# Shaping an antibody against a Dadabacteria carrier domain

The starting design is an antibody Fv whose VH and VL loops sit against loop and helix residues of a carrier domain-containing protein from unclassified Candidatus Dadabacteria. All structures and shifts in binding are computed, not measured.

Target sequence: MRDAIKSRVKKILSVNMLKDIDLQELGDDTPLLDYGVGIDSVSRLEFLVALEEEFGVRLDEGEITPDFFETVDSISDYISRRVP

Starting design: VH: QVQLVESGGGVVQPGRSLRLSCAASGFTFSDYWMHWVRQAPGKGLEWVAVIRADGGKKYYADSVKGRFTISRDNSKNTLYLQMNSLRAEDTAVYYCARDNRTKKYYAQGMAIWGQGTMVTVSS VL: DIQMTQSPSTLSASVGDRVTITCRASQSAKSWVAWYQQKPGKAPKLLIYKASTLESGVPLRFSGSGSGTEFTLTISSLQPDDFATYYCQQSFKSYTFGQGTKVEIK

Modelled complex:
């Protein structure tokens, strides 16, 4: 279910990188990069590893475009196309 | 009761510097991201800069990057804009504005604005 | 950055008219577009945020719609107080205002 994927993505964000923001107030289309929440490049790598472990998917950095990290929606959409 | 008051505007020659201040009252200043937005006479709004609630992140429009510095003193409830190497095209009313985003909560919009302070860069 | 292009630049209308202002983004701004009203010599006033949410205290004749690259501000029945300049603004990537739409009395 897409909502279950979104909830799991938000949980991974809270555990791994977004300790200062109230994740209950995080919208599915809230900007995650730079001017938004502000995930940096080191946190992105750790986040990708956590997503791969959680969902059992391969997130090939060569195929992932910058728009993958833009929102919870963009991440969840990408993952939903790759889970069985 | 929520109020933002800009000061420090004036007439300066090109190449000179000017520092703007924005005094905040009626809210917990240290919780909010803050902006500078400018408007040249007879022209539209132009975003200038934003600073995170704790002062730890700052972002600038390309037109001012390298010349302007946004800063804040949360103990004095004051936002600043240091403007160096001023040019004629920097002539504008400068507004400070409170972002609805806080350190814990992302939201949109600038609902609280100051009255603006006029900066004129005259050759 | 996402460029915001408003149309029209100037709009002449009469009291009671339905007014529509469009803002087009050069790339998706998702739903992160706000609308402001500004009268001469005054600071901008927030009307709409998150594309369609009405700011507290704003009359119900104002509404916003759109997502992605096209956004619309609508005034259902123009009032004398509504003659002003209107700006859209995206906050998905950086902060970019449209060039403005001046609504004038016909």
């Amino acid at each position: 279910m897409r909502d279950a994927i979104k909830s799991r993505v938000k949980k991974i964000l809270s555990v791994n990188m977004l300790k200062d923001i109230d994740l209950q107030e995080l919208g599915d289309d809230t900007p995650l990069l730079d001017y938004g929440v502000g995930i940096d490049s080191v946190s992105r790598l750790e986040f990708l590893v956590a997503l791969e472990e959680e969902f059992g998917v391969r997130l090939d950095e060569g195929e992932i475009t910058p728009d993958f990290f833009e929102t919870v929606d963009s991440i969840s959409d990408y993952i939903s196309r790759r889970v069985p | 009761q929520v109020q933002l008051v800009e000061s420090g505007g004036g007439v300066v020659q090109p190449g000179r510097s000017l520092r703007l201040s924005c005094a905040a009252s009626g809210f917990t200043f240290s919780d909010y991201w803050m902006h500078w937005v400018r408007q040249a006479p007879g022209k539209g709004l132009e975003w200038v800069a934003v600073i995170r609630a704790d002062g730890g992140k700052k972002y600038y429009a390309d037109s001012v990057k390298g010349r302007f510095t946004i800063s804040r003193d949360n103990s004095k409830n004051t936002l600043y804009l240091q403007m160096n190497s001023l040019r004629a095209e920097d002539t504008a009313v400068y507004y400070c504005a409170r972002d609805n985003r806080t350190k814990k909560y992302y939201a949109q919009g600038m609902a609280i604005w100051g009255q603006g302070t006029m900066v004129t860069v005259s050759s | 950055d996402i460029q915001m292009t408003q149309s029209p630049s100037t709009l002449s209308a009469s009291v009671g008219d339905r007014v529509t202002i469009t803002c087009r983004a050069s790339q998706s701004a998702k739903s992160w577009v706000a609308w402001y009203q500004q009268k001469p010599g005054k600071a901008p006033k927030l009307l709409i945020y998150k594309a369609s949410t009405l700011e507290s205290g704003v009359p119900l004749r104002f509404s916003g719609s759109g997502s992605g690259t096209e956004f619309t501000l609508t005034i259902s029945s123009l009032q004398p107080d509504d003659f002003a300049t209107y700006y859209c603004q995206q906050s998905f990537k950086s902060y970019t205002f449209g060039q403005g739409t001046k609504v004038e009395i016909k």

Numbering runs sequentially along each chain. VH Tyr59, VH Arg101 and VL Ser94 gather around target Asp34 and Tyr35. VH Tyr106, VL Trp32 and VL Phe92 surround target Pro31, while VL Lys50 and Lys93 form salt bridges with target Asp29 and Glu70, respectively. Each mutant is compared with the parent sequence, the best design so far.

## The rim and the Asp34–Tyr35 patch

Q: What does VH Y105G + VL K30Y + VL S91I do?

A: The modelled interface deteriorates. In the parent, VH Tyr105 rests on target Glu25, VL Lys30 grazes target Asp29, Glu70 and Thr71, and VL Ser91 grazes target Pro31. The mutant has no reliable pose, and no single change can be blamed.

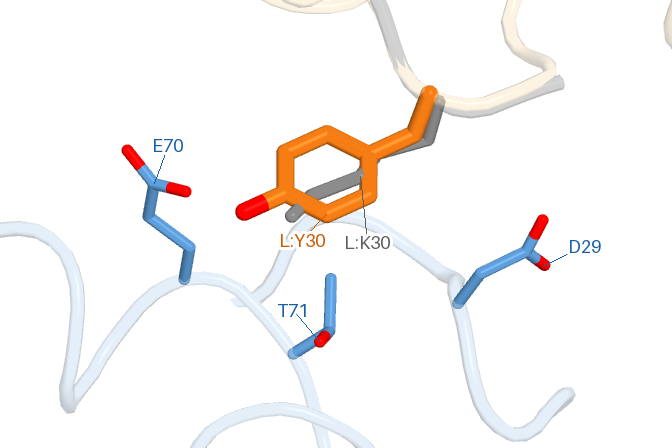
VL K30Y overlaid on the parent pose near target Asp29, Glu70 and Thr71, with the old side chain gray, the new orange and the target blue. Here and below, any dashes link polar atoms that lie close in one sampled model; a bond that most other predictions lack is treated as absent in the text.

Q: How does VH Y59W, in CDR-H2, fare?

A: It is predicted to weaken binding. The tyrosine lies against target Asp34 and Tyr35 and hydrogen-bonds to the Asp34 backbone. Tryptophan cannot be placed confidently, and its larger ring may fit these surroundings poorly.

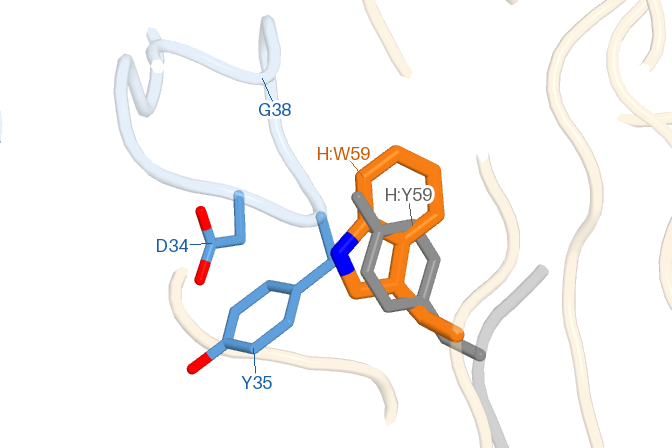
VH Y59W beside target Asp34, Tyr35 and Gly38.

Q: What about VL S91W, in CDR-L3?

A: Predicted binding is about the same, so the parent stays. Serine only brushes target Pro31, leaving little contact to lose, and the tryptophan's placement is uncertain.

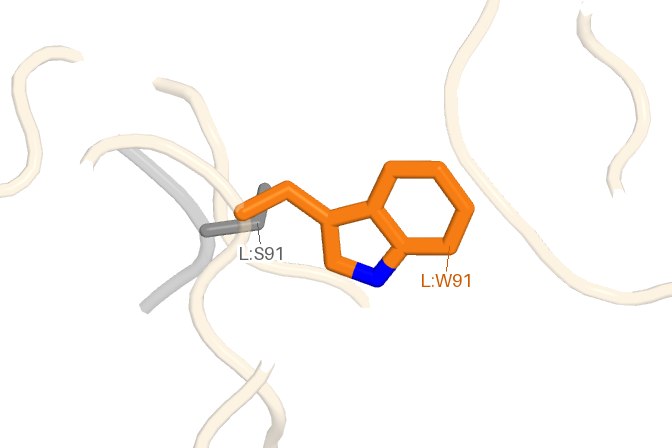
VL S91W, with no target residue close enough to draw.

Q: What follows from VH R52Y + VH Y105R + VH G109A?

A: The modelled interface holds roughly level, and the changes are not kept. Unlike the arginine it replaces, VH Tyr52 reaches the target, hydrogen-bonding to the Gly36 backbone. VH Arg105 gives up most of the contact with target Glu25, and VH position 109 still makes no steady contact. Gain and loss may cancel.

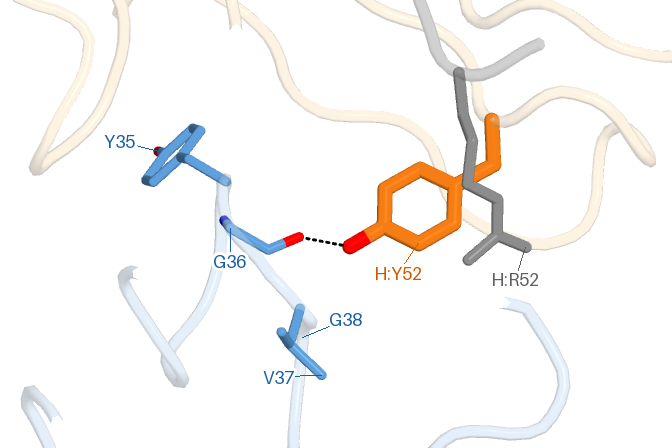
VH R52Y beside target Tyr35, Gly36, Val37 and Gly38.

## Around Asp29 and Pro31

Q: What happens with VL S31F, in CDR-L1?

A: Binding is predicted to weaken. Serine hydrogen-bonds to target Asp29, which a phenylalanine side chain cannot do. That is a plausible cause, though no dependable pose confirms it.

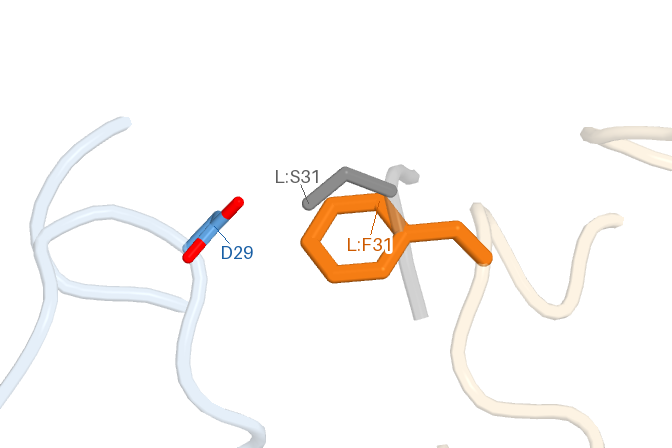
VL S31F beside target Asp29.

Q: And its neighbour, VL W32Y?

A: The modelled interface deteriorates. Tryptophan spans target Asp29, Thr30 and Pro31, hydrogen-bonding to both the backbone and side chain of Asp29. The new pose is unresolved, but a smaller ring probably cannot do both jobs.

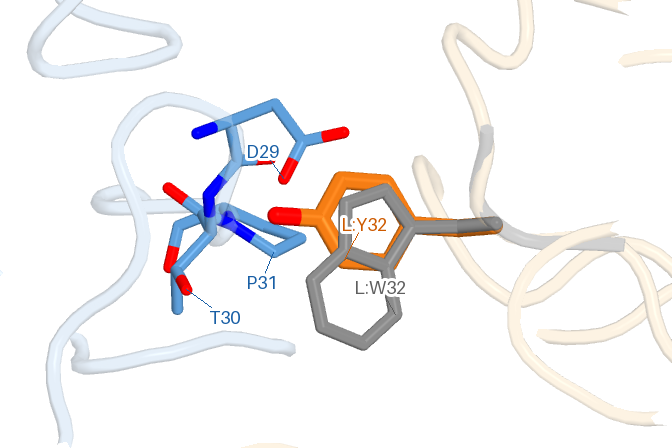
VL W32Y overlaid on the parent pose near target Asp29, Thr30 and Pro31.

Q: How does VL F92Y, in CDR-L3, compare?

A: This change is predicted to weaken binding. Phenylalanine nestles among target Pro31, Glu70 and Thr71. An added hydroxyl may be hard to accommodate there, although the mutant's contacts are uncertain.

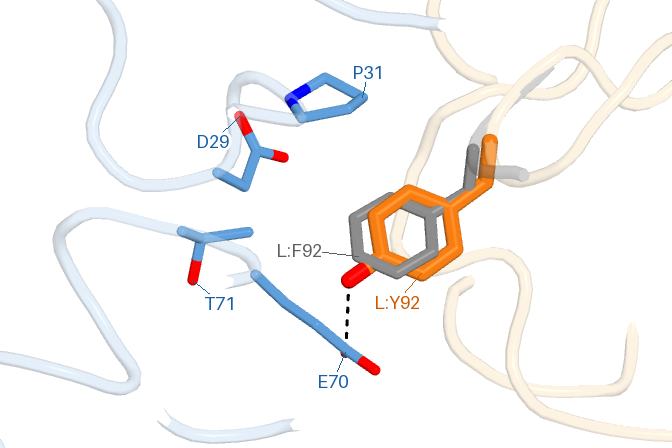
VL F92Y among target Asp29, Pro31, Glu70 and Thr71.

Q: What comes of VH Y106F + VL W32Y + VL K93R?

A: The modelled interface deteriorates, leaving no trustworthy pose. In the parent, VH Tyr106 covers target Thr30, Pro31 and Gly36, and VL Lys93 pairs with target Glu70. VL W32Y is unfavorable alone and could explain the result, so the other changes cannot be judged.

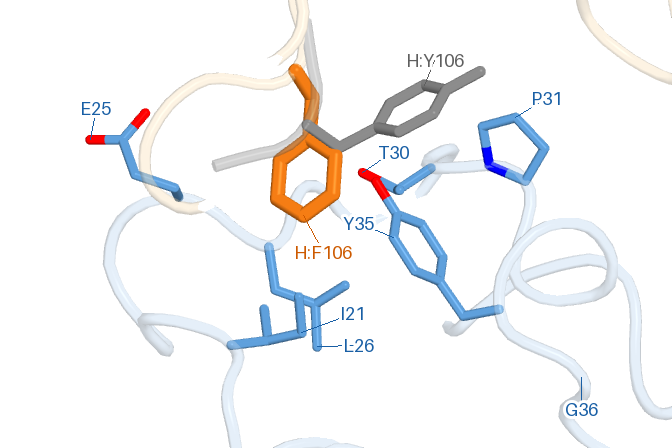
VH Y106F near target Ile21, Thr30, Pro31, Tyr35 and Gly36.

## CDR-H2 and CDR-L3 at the Leu33–Tyr35 helix

Q: What does VH Y59V do?

A: Predicted binding hardly moves, and the parent is retained. Valine keeps contact with target Asp34 and Tyr35 but loses the backbone hydrogen bond. Others may compensate: VH Lys57 gains a salt bridge to target Asp34, and VL Tyr95 hydrogen-bonds to the target Tyr35 backbone.

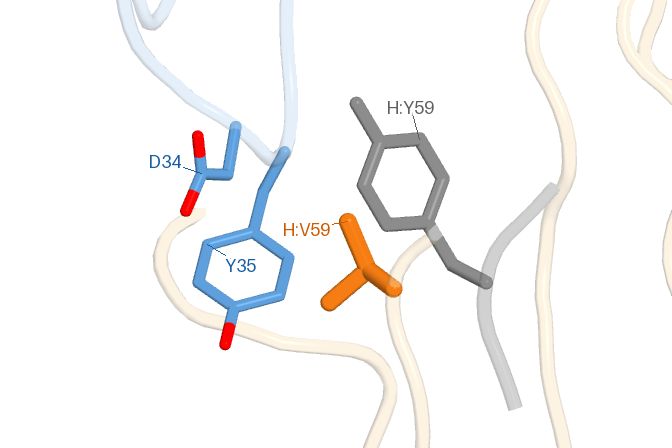
VH Y59V beside target Asp34 and Tyr35.

Q: How about VH Y59Q + VH Y105M + VL S31V?

A: Together they are predicted to weaken binding. They remove the rings lying on target Asp34, Tyr35 and Glu25, along with the hydroxyl bonded to target Asp29. The pose is uncertain, and these losses cannot be separated.

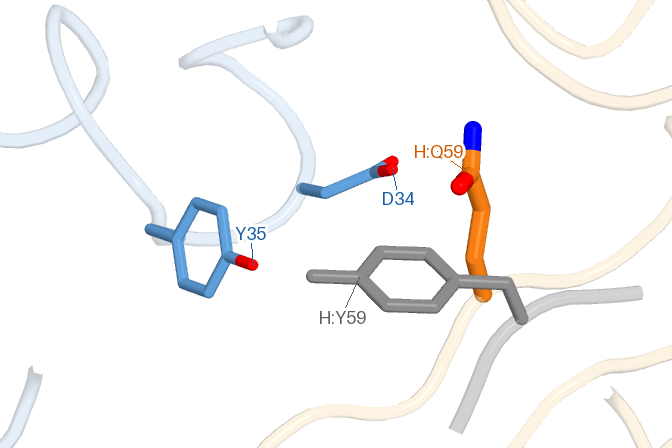
VH Y59Q beside target Asp34 and Tyr35.

Q: What happens with VH Y59W + VL S91W + VL S94F?

A: The modelled interface improves greatly, and this mutant becomes the parent sequence. The pose shifts. VH Trp59 keeps the hydrogen bond to the target Asp34 backbone and now reaches Gly36 and Ile39. VL Phe94 meets hydrophobic target Leu33, whereas serine touched Tyr35. VL Trp91 only skims target Pro31.

Elsewhere, VH Trp33 settles on target Tyr35, and VH Arg52 pairs with target Asp20 and touches Ile21. VH Arg101 and VL Ser31 lose their hydrogen bonds to the target. Neither tryptophan helps alone, so the rings may work together in the shifted pose, but VL S94F is not tested separately.

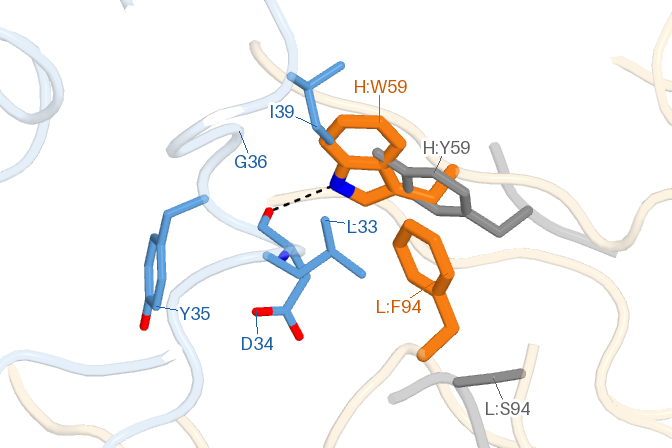
VH Y59W and VL S94F with target Leu33, Asp34, Tyr35, Gly36 and Ile39.

Q: From this parent, what does VL F92M + VL F94P + VL Y95N do?

A: It is predicted to weaken binding sharply, and no reliable pose emerges. CDR-L3 loses Phe92 from target Pro31, Glu70 and Thr71, Phe94 from target Leu33, and Tyr95 from its hydrogen bond with target Asp34. Losing so much aromatic surface is a likely cause, and proline may also distort the loop.

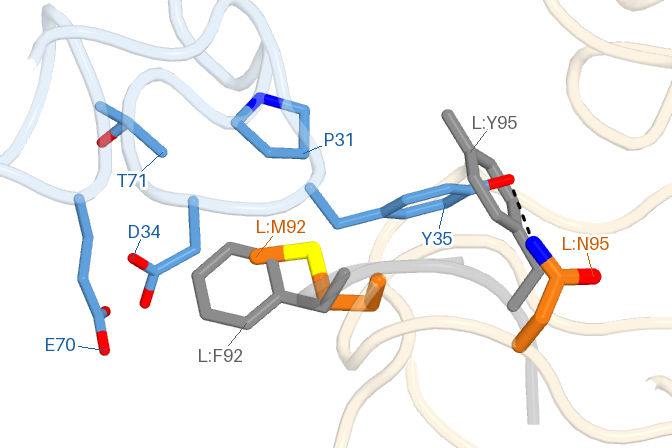
VL F92M and VL Y95N near target Pro31, Asp34, Tyr35, Glu70 and Thr71.

Q: How does VH R52Y fare by itself?

A: It is predicted to strengthen binding and is carried into the parent sequence. Tyrosine gives up the salt bridge to target Asp20, stays against Ile21, and hydrogen-bonds to the backbone of Asp34 and Tyr35. VH Arg101 also gains a hydrogen bond to target Tyr35. These bonds seem to outweigh the charge pair. The earlier, neutral mutant containing this change has a different pose and different companions.

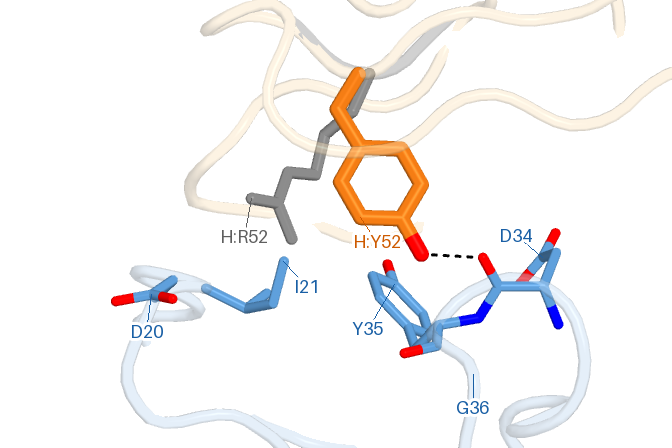
VH R52Y near target Asp20, Ile21, Asp34, Tyr35 and Gly36.

## CDR-H3 and the VL loops

Q: What follows from VH Y105N + VL W91S + VL K93R?

A: The modelled interface deteriorates severely. VH Tyr105 now lies against target Gln24 and hydrogen-bonds to it, whereas asparagine makes no steady contact. VL Arg93 still touches target Leu33 but loses the Glu70 salt bridge despite its positive charge. VL position 91 still grazes target Pro31. Any of the three changes may contribute.

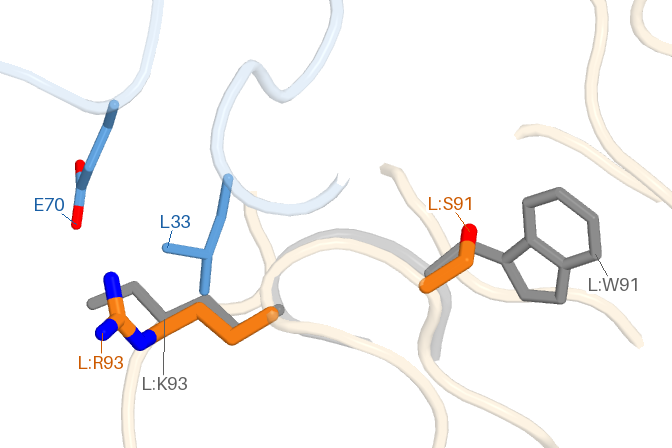
VL K93R and VL W91S, shown with target Leu33 and Glu70.

Q: What does VL F92Y do in this parent?

A: Predicted binding weakens greatly. Phenylalanine still sits among target Pro31, Glu70 and Thr71, and tyrosine again yields no settled pose. A loss in both backgrounds suggests that the hydroxyl does not suit this site.

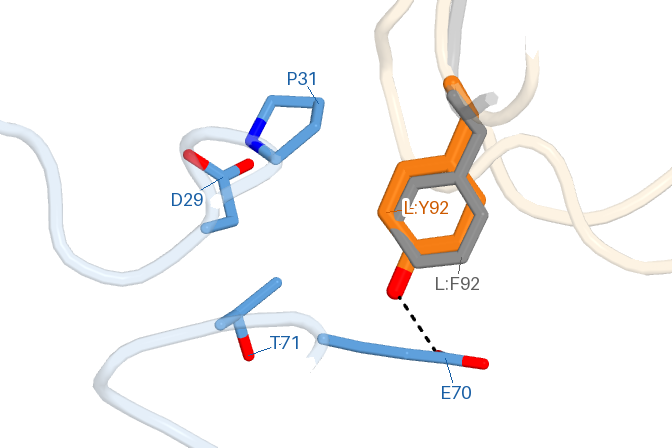
VL F92Y near target Asp29, Pro31, Glu70 and Thr71.

Q: And VL W91L?

A: The modelled interface deteriorates steeply. Both residues scarcely reach target Pro31, so direct contact does not explain it. VH Tyr52 leaves target Ile21, and VH Arg101 and Lys104 lose hydrogen bonds to target Tyr35 and Gln24, respectively. Tryptophan may brace the loops in this pose, although it adds little to the starting design.

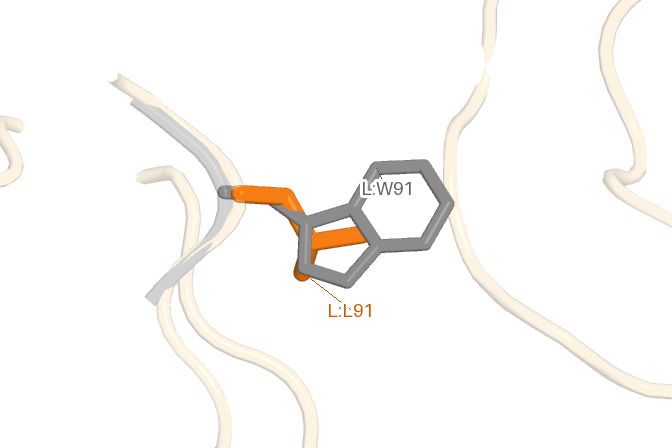
VL W91L, with no target residue near enough to show.

Q: What comes of VH Y105K + VL K50R + VL Y95N?

A: The combination is predicted to weaken binding greatly. The pose shifts, with VH position 105 moving from target Gln24 to Glu25 and VL position 95 from target Asp34 to Tyr35. VL Arg50, in CDR-L2, loses the salt bridge to target Asp29, and VH Trp59 loses its bond to the target Asp34 backbone. New hydrogen bonds from VH Arg101 to the target backbone apparently fail to compensate.

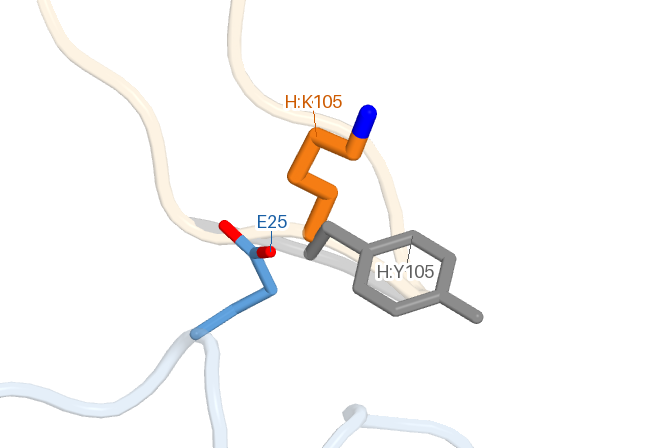
VH Y105K near target Glu25, with the parent overlaid on the new pose.

## The whole interface

The best design carries VH R52Y + VH Y59W + VL S91W + VL S94F. Its interface is modelled with confidence and improves greatly on the start.

Final design: VH: QVQLVESGGGVVQPGRSLRLSCAASGFTFSDYWMHWVRQAPGKGLEWVAVIYADGGKKWYADSVKGRFTISRDNSKNTLYLQMNSLRAEDTAVYYCARDNRTKKYYAQGMAIWGQGTMVTVSS VL: DIQMTQSPSTLSASVGDRVTITCRASQSAKSWVAWYQQKPGKAPKLLIYKASTLESGVPLRFSGSGSGTEFTLTISSLQPDDFATYYCQQWFKFYTFGQGTKVEIK

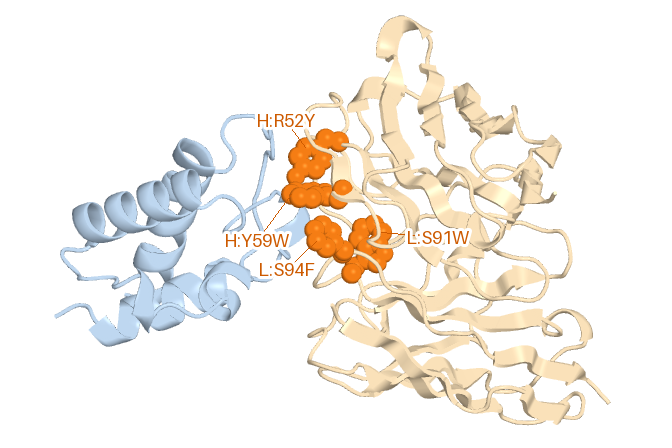
The final complex, with the target pale blue, the binder pale orange and side chains that differ from the start as orange spheres.

The predictions favor aromatic side chains around target Leu33, Asp34 and Tyr35. VH Trp33 and VL Phe94 supply packing, while VH Tyr52, VH Trp59 and VL Tyr95 also supply hydrogen bonds. Target Pro31 suits the rings of VH Tyr106, VL Trp32 and VL Phe92, and VH Tyr105 covers target Gln24. Positive side chains meet the acids: VL Lys50 at target Asp29, VL Lys93 at target Glu70 and VH Arg101 at target Asp34.

The predictions disfavor tyrosine at VL 32 or 92, phenylalanine at VL 31, and VH Trp59 without its accompanying VL changes. In the final pose they also argue against shrinking VL Trp91, however slight its contact with the target.